Mutations in a minibinder against a nucleoside triphosphate hydrolase

The binder covers a largely helical surface of the target, a nucleoside triphosphate hydrolase, where hydrophobic side chains lie alongside polar and charged ones. All structures and binding outcomes are computational predictions, and none has been measured.

Target sequence: MKNVIILNGAPGIGKDTIAEIISRKWEYKNLSFKQPMFAIARAVLGSADFARFTARYHDRKHKEVKCDFLGDRSPREFMIHISENFVKPTLGKNQFGKLLCDSALTSPFNCIVSDGGFDEEVEHVAAHEALNVFVVRLHRDSMTFEGDSRKHIRRPDLICDTYHELDFDMTTGEPEDDAQKILDMVSDVALKL

Starting binder sequence: MMTKEEFIEIFDKLSKFAEEYIEEIKGLDPKKREFELRILFGFIVAMIKWMYEEYEKNRKKKS

Modelled complex:
Amino acid sequence: MKNVIILNGAPGIGKDTIAEIISRKWEYKNLSFKQPMFAIARAVLGSADFARFTARYHDRKHKEVKCDFLGDRSPREFMIHISENFVKPTLGKNQFGKLLCDSALTSPFNCIVSDGGFDEEVEHVAAHEALNVFVVRLHRDSMTFEGDSRKHIRRPDLICDTYHELDFDMTTGEPEDDAQKILDMVSDVALKL
Amino acid sequence: MMTKEEFIEIFDKLSKFAEEYIEEIKGLDPKKREFELRILFGFIVAMIKWMYEEYEKNRKKKS
Repeated sequence: MKNVIILNGAPGIGKDTIAEIISRKWEYKNLSFKQPMFAIARAVLGSADFARFTARYHDRKHKEVKCDFLGDRSPREFMIHISENFVKPTLGKNQFGKLLCDSALTSPFNCIVSDGGFDEEVEHVAAHEALNVFVVRLHRDSMTFEGDSRKHIRRPDLICDTYHELDFDMTTGEPEDDAQKILDMVSDVALKL
Repeated sequence: MMTKEEFIEIFDKLSKFAEEYIEEIKGLDPKKREFELRILFGFIVAMIKWMYEEYEKNRKKKS
């Protein structure tokens, strides 16, 4: 039975760093709900501009900078535009969750996801008893950001033997320790199943 | 994987969506409208390719 860890926290809290560490040190496969949107971006932009887009999307300093080749949108804004105004109206909110679930089921490795954010997308992975799913809500002191309009994922209606929601307090400047502690916490719950 | 029925349903949704989106962007500045049309075209092409791949997976699993 495979573990799927979904990191859920505010932008900039360190989700991608934790996911990279877990993937590298414990051979977790890094999956993304956004993979189908990258395929769409390639079809829209063509090969050359897609390469430019991809480089900037994965660079924190450039991800928020508007680009003329993206219609005066930042890489983040461009992806949100595709997701909210094209994919969701035509395919619904759950389709990317279904695709990620299928990828996890066919993977020979445990999976880590750092782009969860996705009330409806969790439903597919949570319903599949072949996966042990762990949503890890990440916290850092005053980084609740607005606090009022942003929520951590809370689906108590989905909690079962194979779907858990956990909370973790991040430690400033200690990403390797945090990654180890997160994995230990998940492993402790998985062993009791 | 995608059944024949799901394929047809999504194709119909894409067709209706395209008509509605073209109407929605009709009032945009011509340069912005042209870029939105490029996005719409790329989206539809990507979706049709994805739909074919998912349909082929369903056929192959049944053979």

The binder meets the target with two helices. Each variant is built on, and compared with, the best design so far.

I10->T + A46->V + W50->H gives a predicted gain in binding. In helix 1, T10 keeps little of isoleucine's contact with target L91. In helix 2, V46 reaches target A39 as well as I40, plausibly filling more hydrophobic space than alanine. H50 rests against target L99, whereas tryptophan lay against L91 and Q95. No mutation can be credited individually, and all three are carried forward.

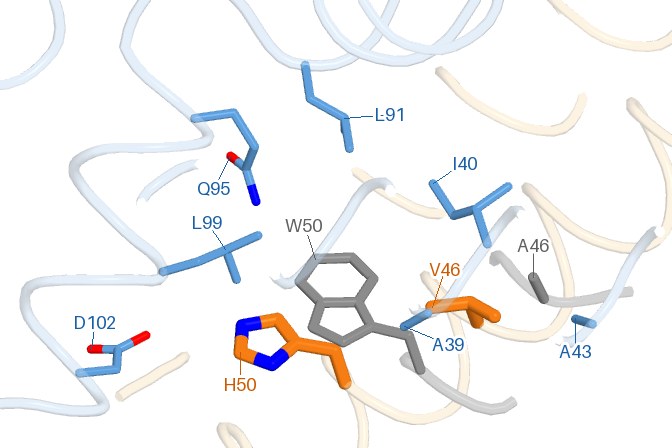
A46->V and W50->H near target A39, I40, L91, Q95 and L99, with old side chains gray, new ones orange and target residues blue. Each close-up shows one of several predicted models, with close polar atoms joined by dashes; some don't hold up in repeat predictions, and the text doesn't count them.

F17->P + E36->A + G42->A causes a large predicted loss, and the complex cannot be modelled reliably. Binder F17 had covered target F86 and T90, E36 had formed a salt bridge with target R73 and a hydrogen bond to H81, and G42 had grazed target I40, A43 and V44. Proline disrupts helices and alanine cannot replace those polar bonds, so several causes are possible.

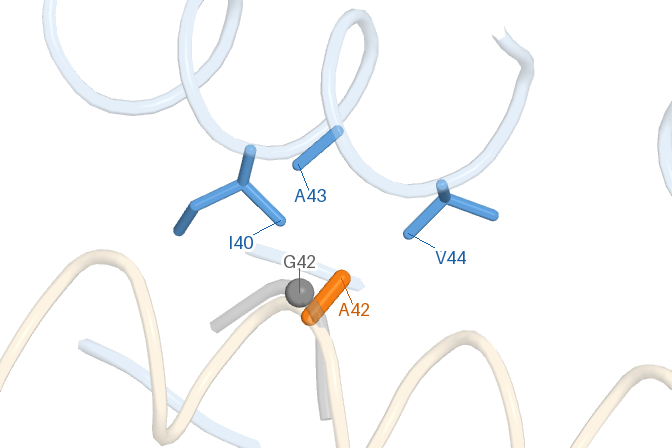
G42->A near target I40, A43 and V44.

With R38->I + F43->M + E54->D, computed binding falls steeply, leaving no dependable model of the complex. Isoleucine cannot supply the side-chain hydrogen bond from binder R38 to the target's V44 backbone. Methionine replaces a ring that touched target I40, F86, V87, T90 and L91, while aspartate keeps a negative charge at a position beside target D102. Their effects cannot be separated here.

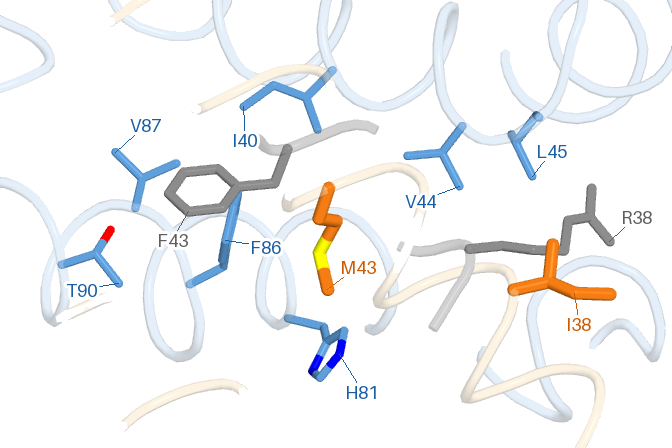
F43->M and R38->I near target I40, V44, F86, V87 and T90.

I39->V leaves computed binding about the same. The shorter helix 2 side chain retains target V44 and F86 but no longer reaches F78, a contact that seems dispensable at this position. I39 stays.

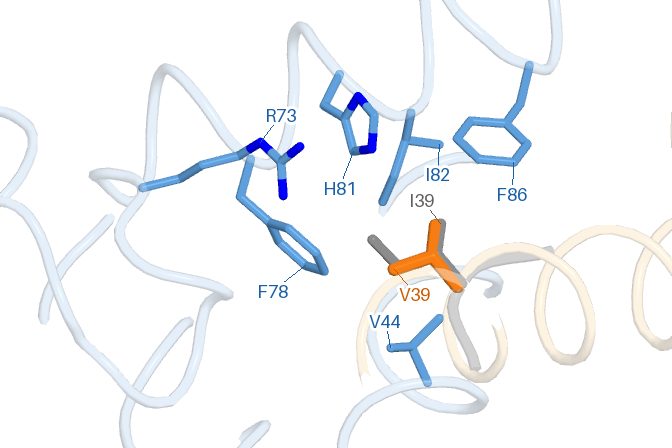
I39->V near target V44, F78 and F86.

L14->V + F35->Y + L40->F produces a large predicted loss. Binder V14 lacks leucine's contact with target T90. Y35 keeps target L70, G71 and F78 and adds contact with F69, including a backbone hydrogen bond, but gives up V44 and L45. Binder F40 touches target F86 as leucine did. Lost hydrophobic contact may outweigh the new bond, although no single mutation can be blamed.

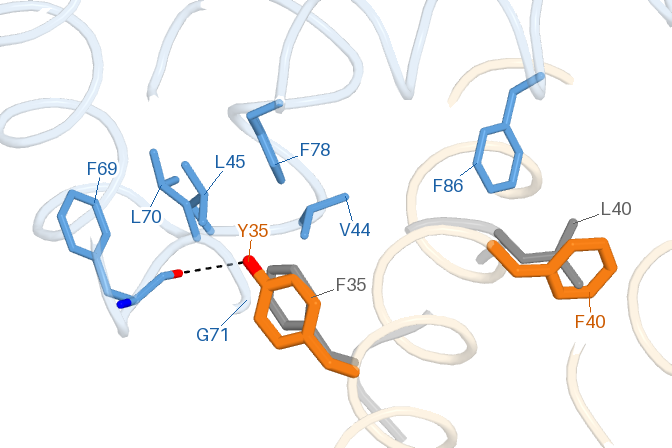
F35->Y and L40->F near target V44, L45, F69, L70, G71, F78 and F86.

For E36->D, computed binding goes down sharply. Aspartate preserves the salt bridge with target R73 but loses the hydrogen bond to H81; binder F35 also leaves target V44, and binder E54 leaves target D102. Charge alone appears insufficient, with glutamate's extra methylene probably needed to reach both partners.

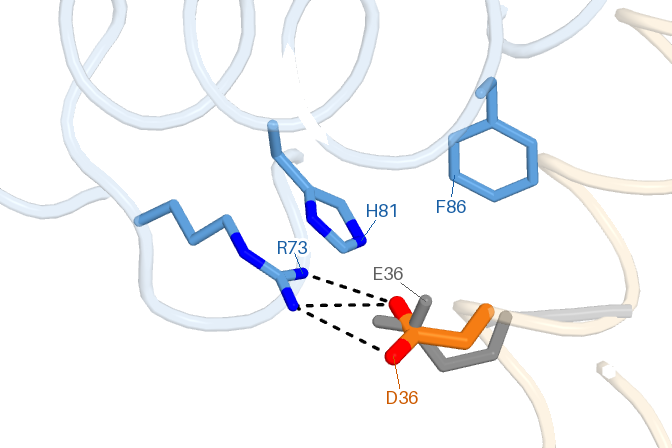
E36->D near target R73 and H81.

Y52->T brings a predicted gain. Neither residue at this helix 2 position touches the target consistently, though binder L14 now meets target L91. A change in how the binder's helices sit together is possible, but the contacts do not establish a cause. T52 is carried forward into the new best design so far.

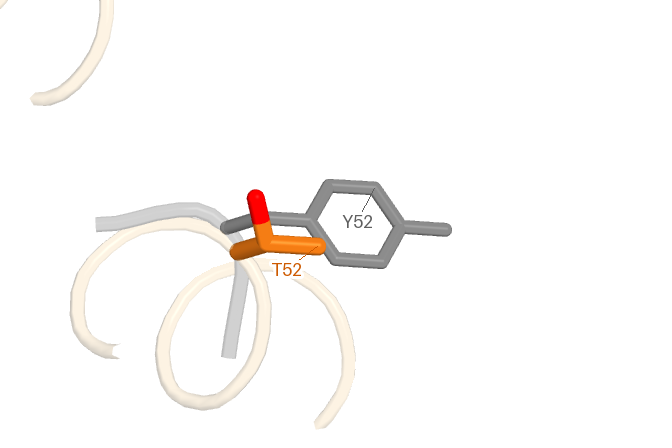
Y52->T, with no target residue close enough to draw.

Computed binding drops a long way with K13->N. The helix 1 lysine only brushes target T90, and asparagine makes no lasting contact. Elsewhere, binder L14 and F43 lose target L91, and binder H50 loses a hydrogen bond to target D102. Asparagine's lower helix propensity could unsettle the binder, since the direct contact hardly explains the loss.

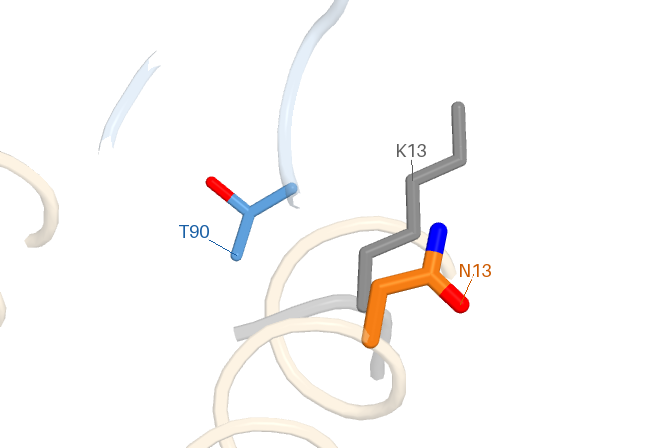
K13->N near target T90.

F43->L leads to a large predicted loss. The binder's phenylalanine spans target I40, F86, V87, T90 and L91, whereas leucine retains only F86. Helix 1 contacts rearrange, and binder F35 loses target V44 and L45. This hydrophobic patch seems to need the breadth of the aromatic ring.

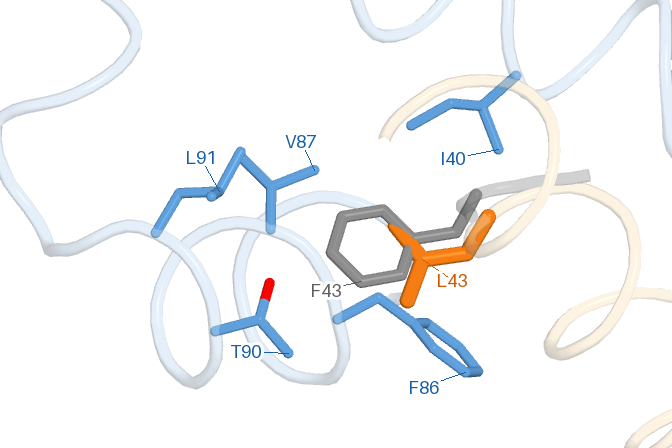
F43->L near target I40, F86, V87, T90 and L91.

E24->K makes no appreciable difference to computed binding. Neither side chain at this helix 1 position engages the target, which probably explains why reversing the charge is tolerated. E24 is retained.

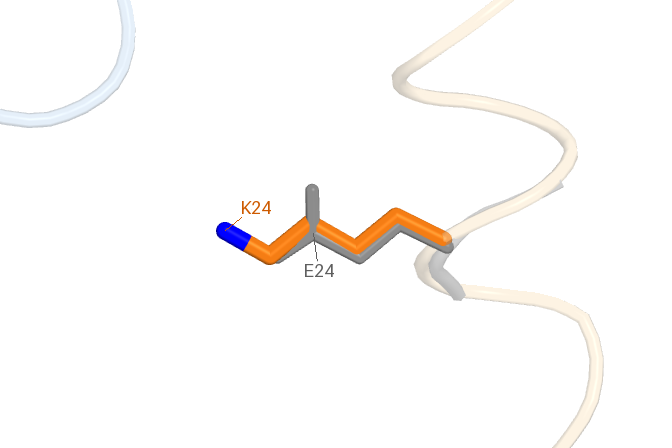
E24->K, with no target residue near enough to show.

Under I39->V + E54->Q + Y55->H, computed binding holds roughly level. Binder V39 again gives up target F78, and binder F43 loses target L91. Q54 stays against target D102 without glutamate's like charge, while position 55 remains off the interface. Removing the repulsion brings no net benefit in this combination, and the variant is not kept.

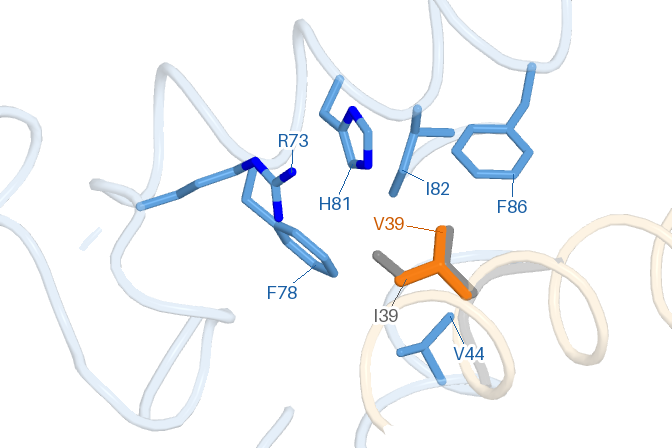
I39->V beside target V44, F78 and F86.

F41->R + E54->Q + Y55->H also has little predicted effect. Binder positions 41 and 55 have no regular target contact before or after, and Q54 again adjoins target D102. Both variants containing Q54 suggest that the charge clash costs little, although accompanying mutations could mask a benefit. The best design so far is unchanged.

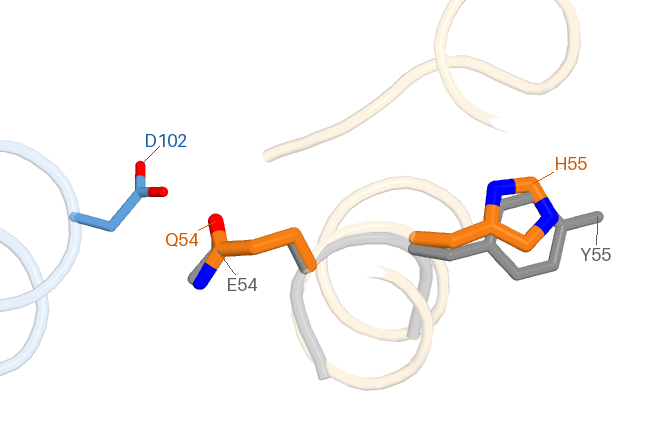
E54->Q and Y55->H, shown with target D102.

I39->V alone, now in the design containing T52, is again neutral for computed binding. Valine holds target V44 and F86 and loses F78, as before, so isoleucine's extra reach appears unnecessary. The mutation is not adopted.

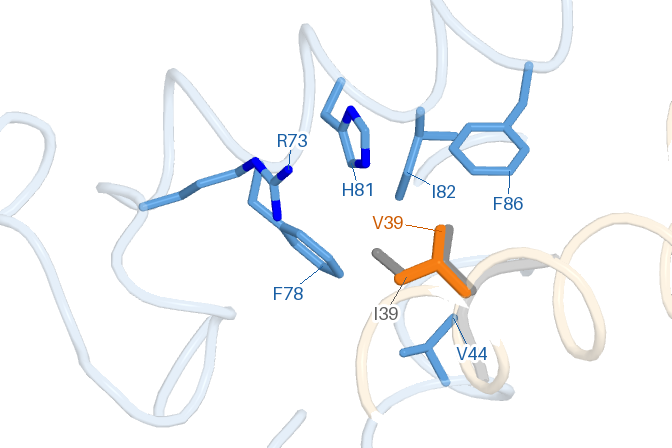
I39->V with target V44, F78, I82 and F86.

With R38->Q, computed binding is essentially unchanged. Arginine's hydrogen bond to the target's V44 backbone gives way to a faint contact with that residue. Losing this bond is therefore unlikely by itself to explain the earlier loss with R38->I + F43->M + E54->D. R38 remains.

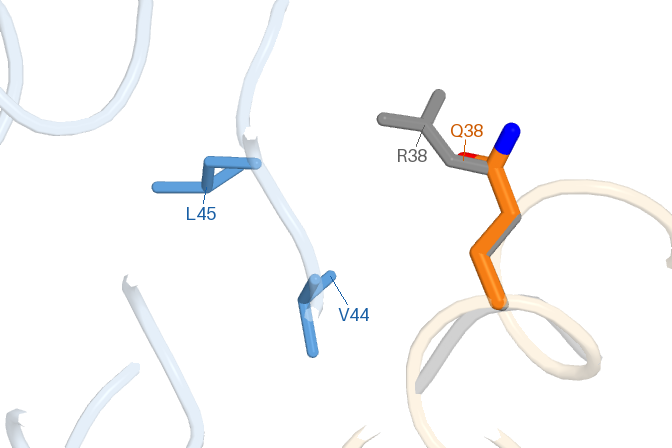
R38->Q near target V44 and L45.

F17->L results in a large predicted loss. Leucine keeps target F86 but loses T90, which binder K13 and L14 now touch instead. Binder Y21 gains a hydrogen bond to target H81, but binder L14 and F43 lose target L91, and V46 loses target A39. The ring may help set the position of both helices on the target.

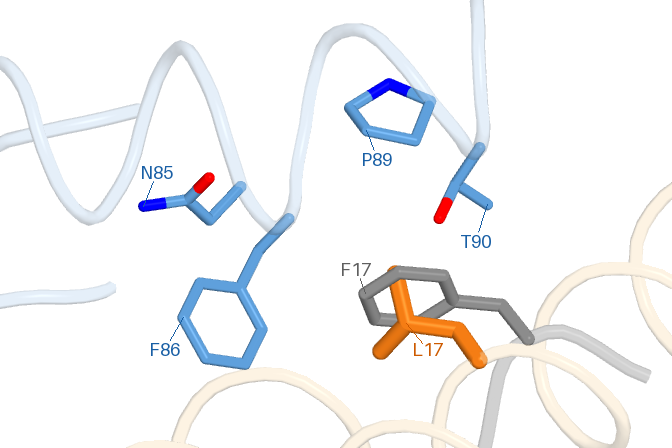
F17->L near target N85, F86, P89 and T90.

The best design overall carries I10->T + A46->V + W50->H + Y52->T. Its predicted binding is far better than that of the starting design, and its interface is modelled with confidence.

Final binder sequence: MMTKEEFIETFDKLSKFAEEYIEEIKGLDPKKREFELRILFGFIVVMIKHMTEEYEKNRKKKS

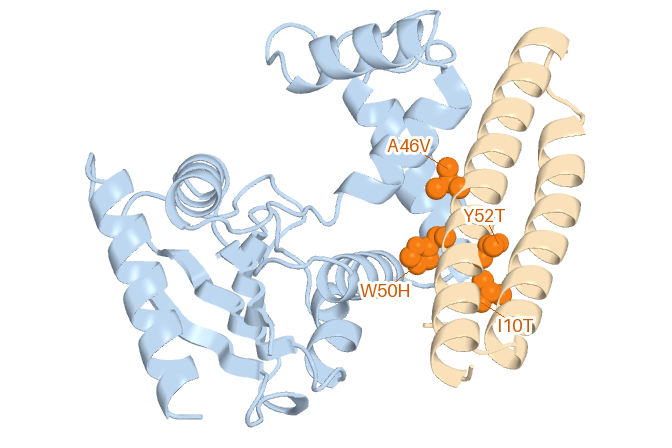
The final complex, with the target pale blue, the binder pale orange and side chains that differ from the start as orange spheres.

For this target, the predictions favor phenylalanine at binder positions 17 and 43, covering the patch around target F86 and T90, and glutamate at 36, reaching both target R73 and H81. Hydrophobic binder residues extend this core: L14 against target L91, F35 against target V44, L45, L70 and F78, and isoleucine or valine at 39 against target V44 and F86. Binder T10, V46 and H50 are supported only as a group, while T52 and K13 are preferred despite little or no direct contact. Binder positions 24 and 38 tolerate lysine and glutamine respectively, and 41, 54 and 55 accept the polar replacements tried alongside Q54. The predictions argue against leucine in place of either key ring, aspartate at 36 and asparagine at 13, and a helix-breaking proline at 17 is also suspect.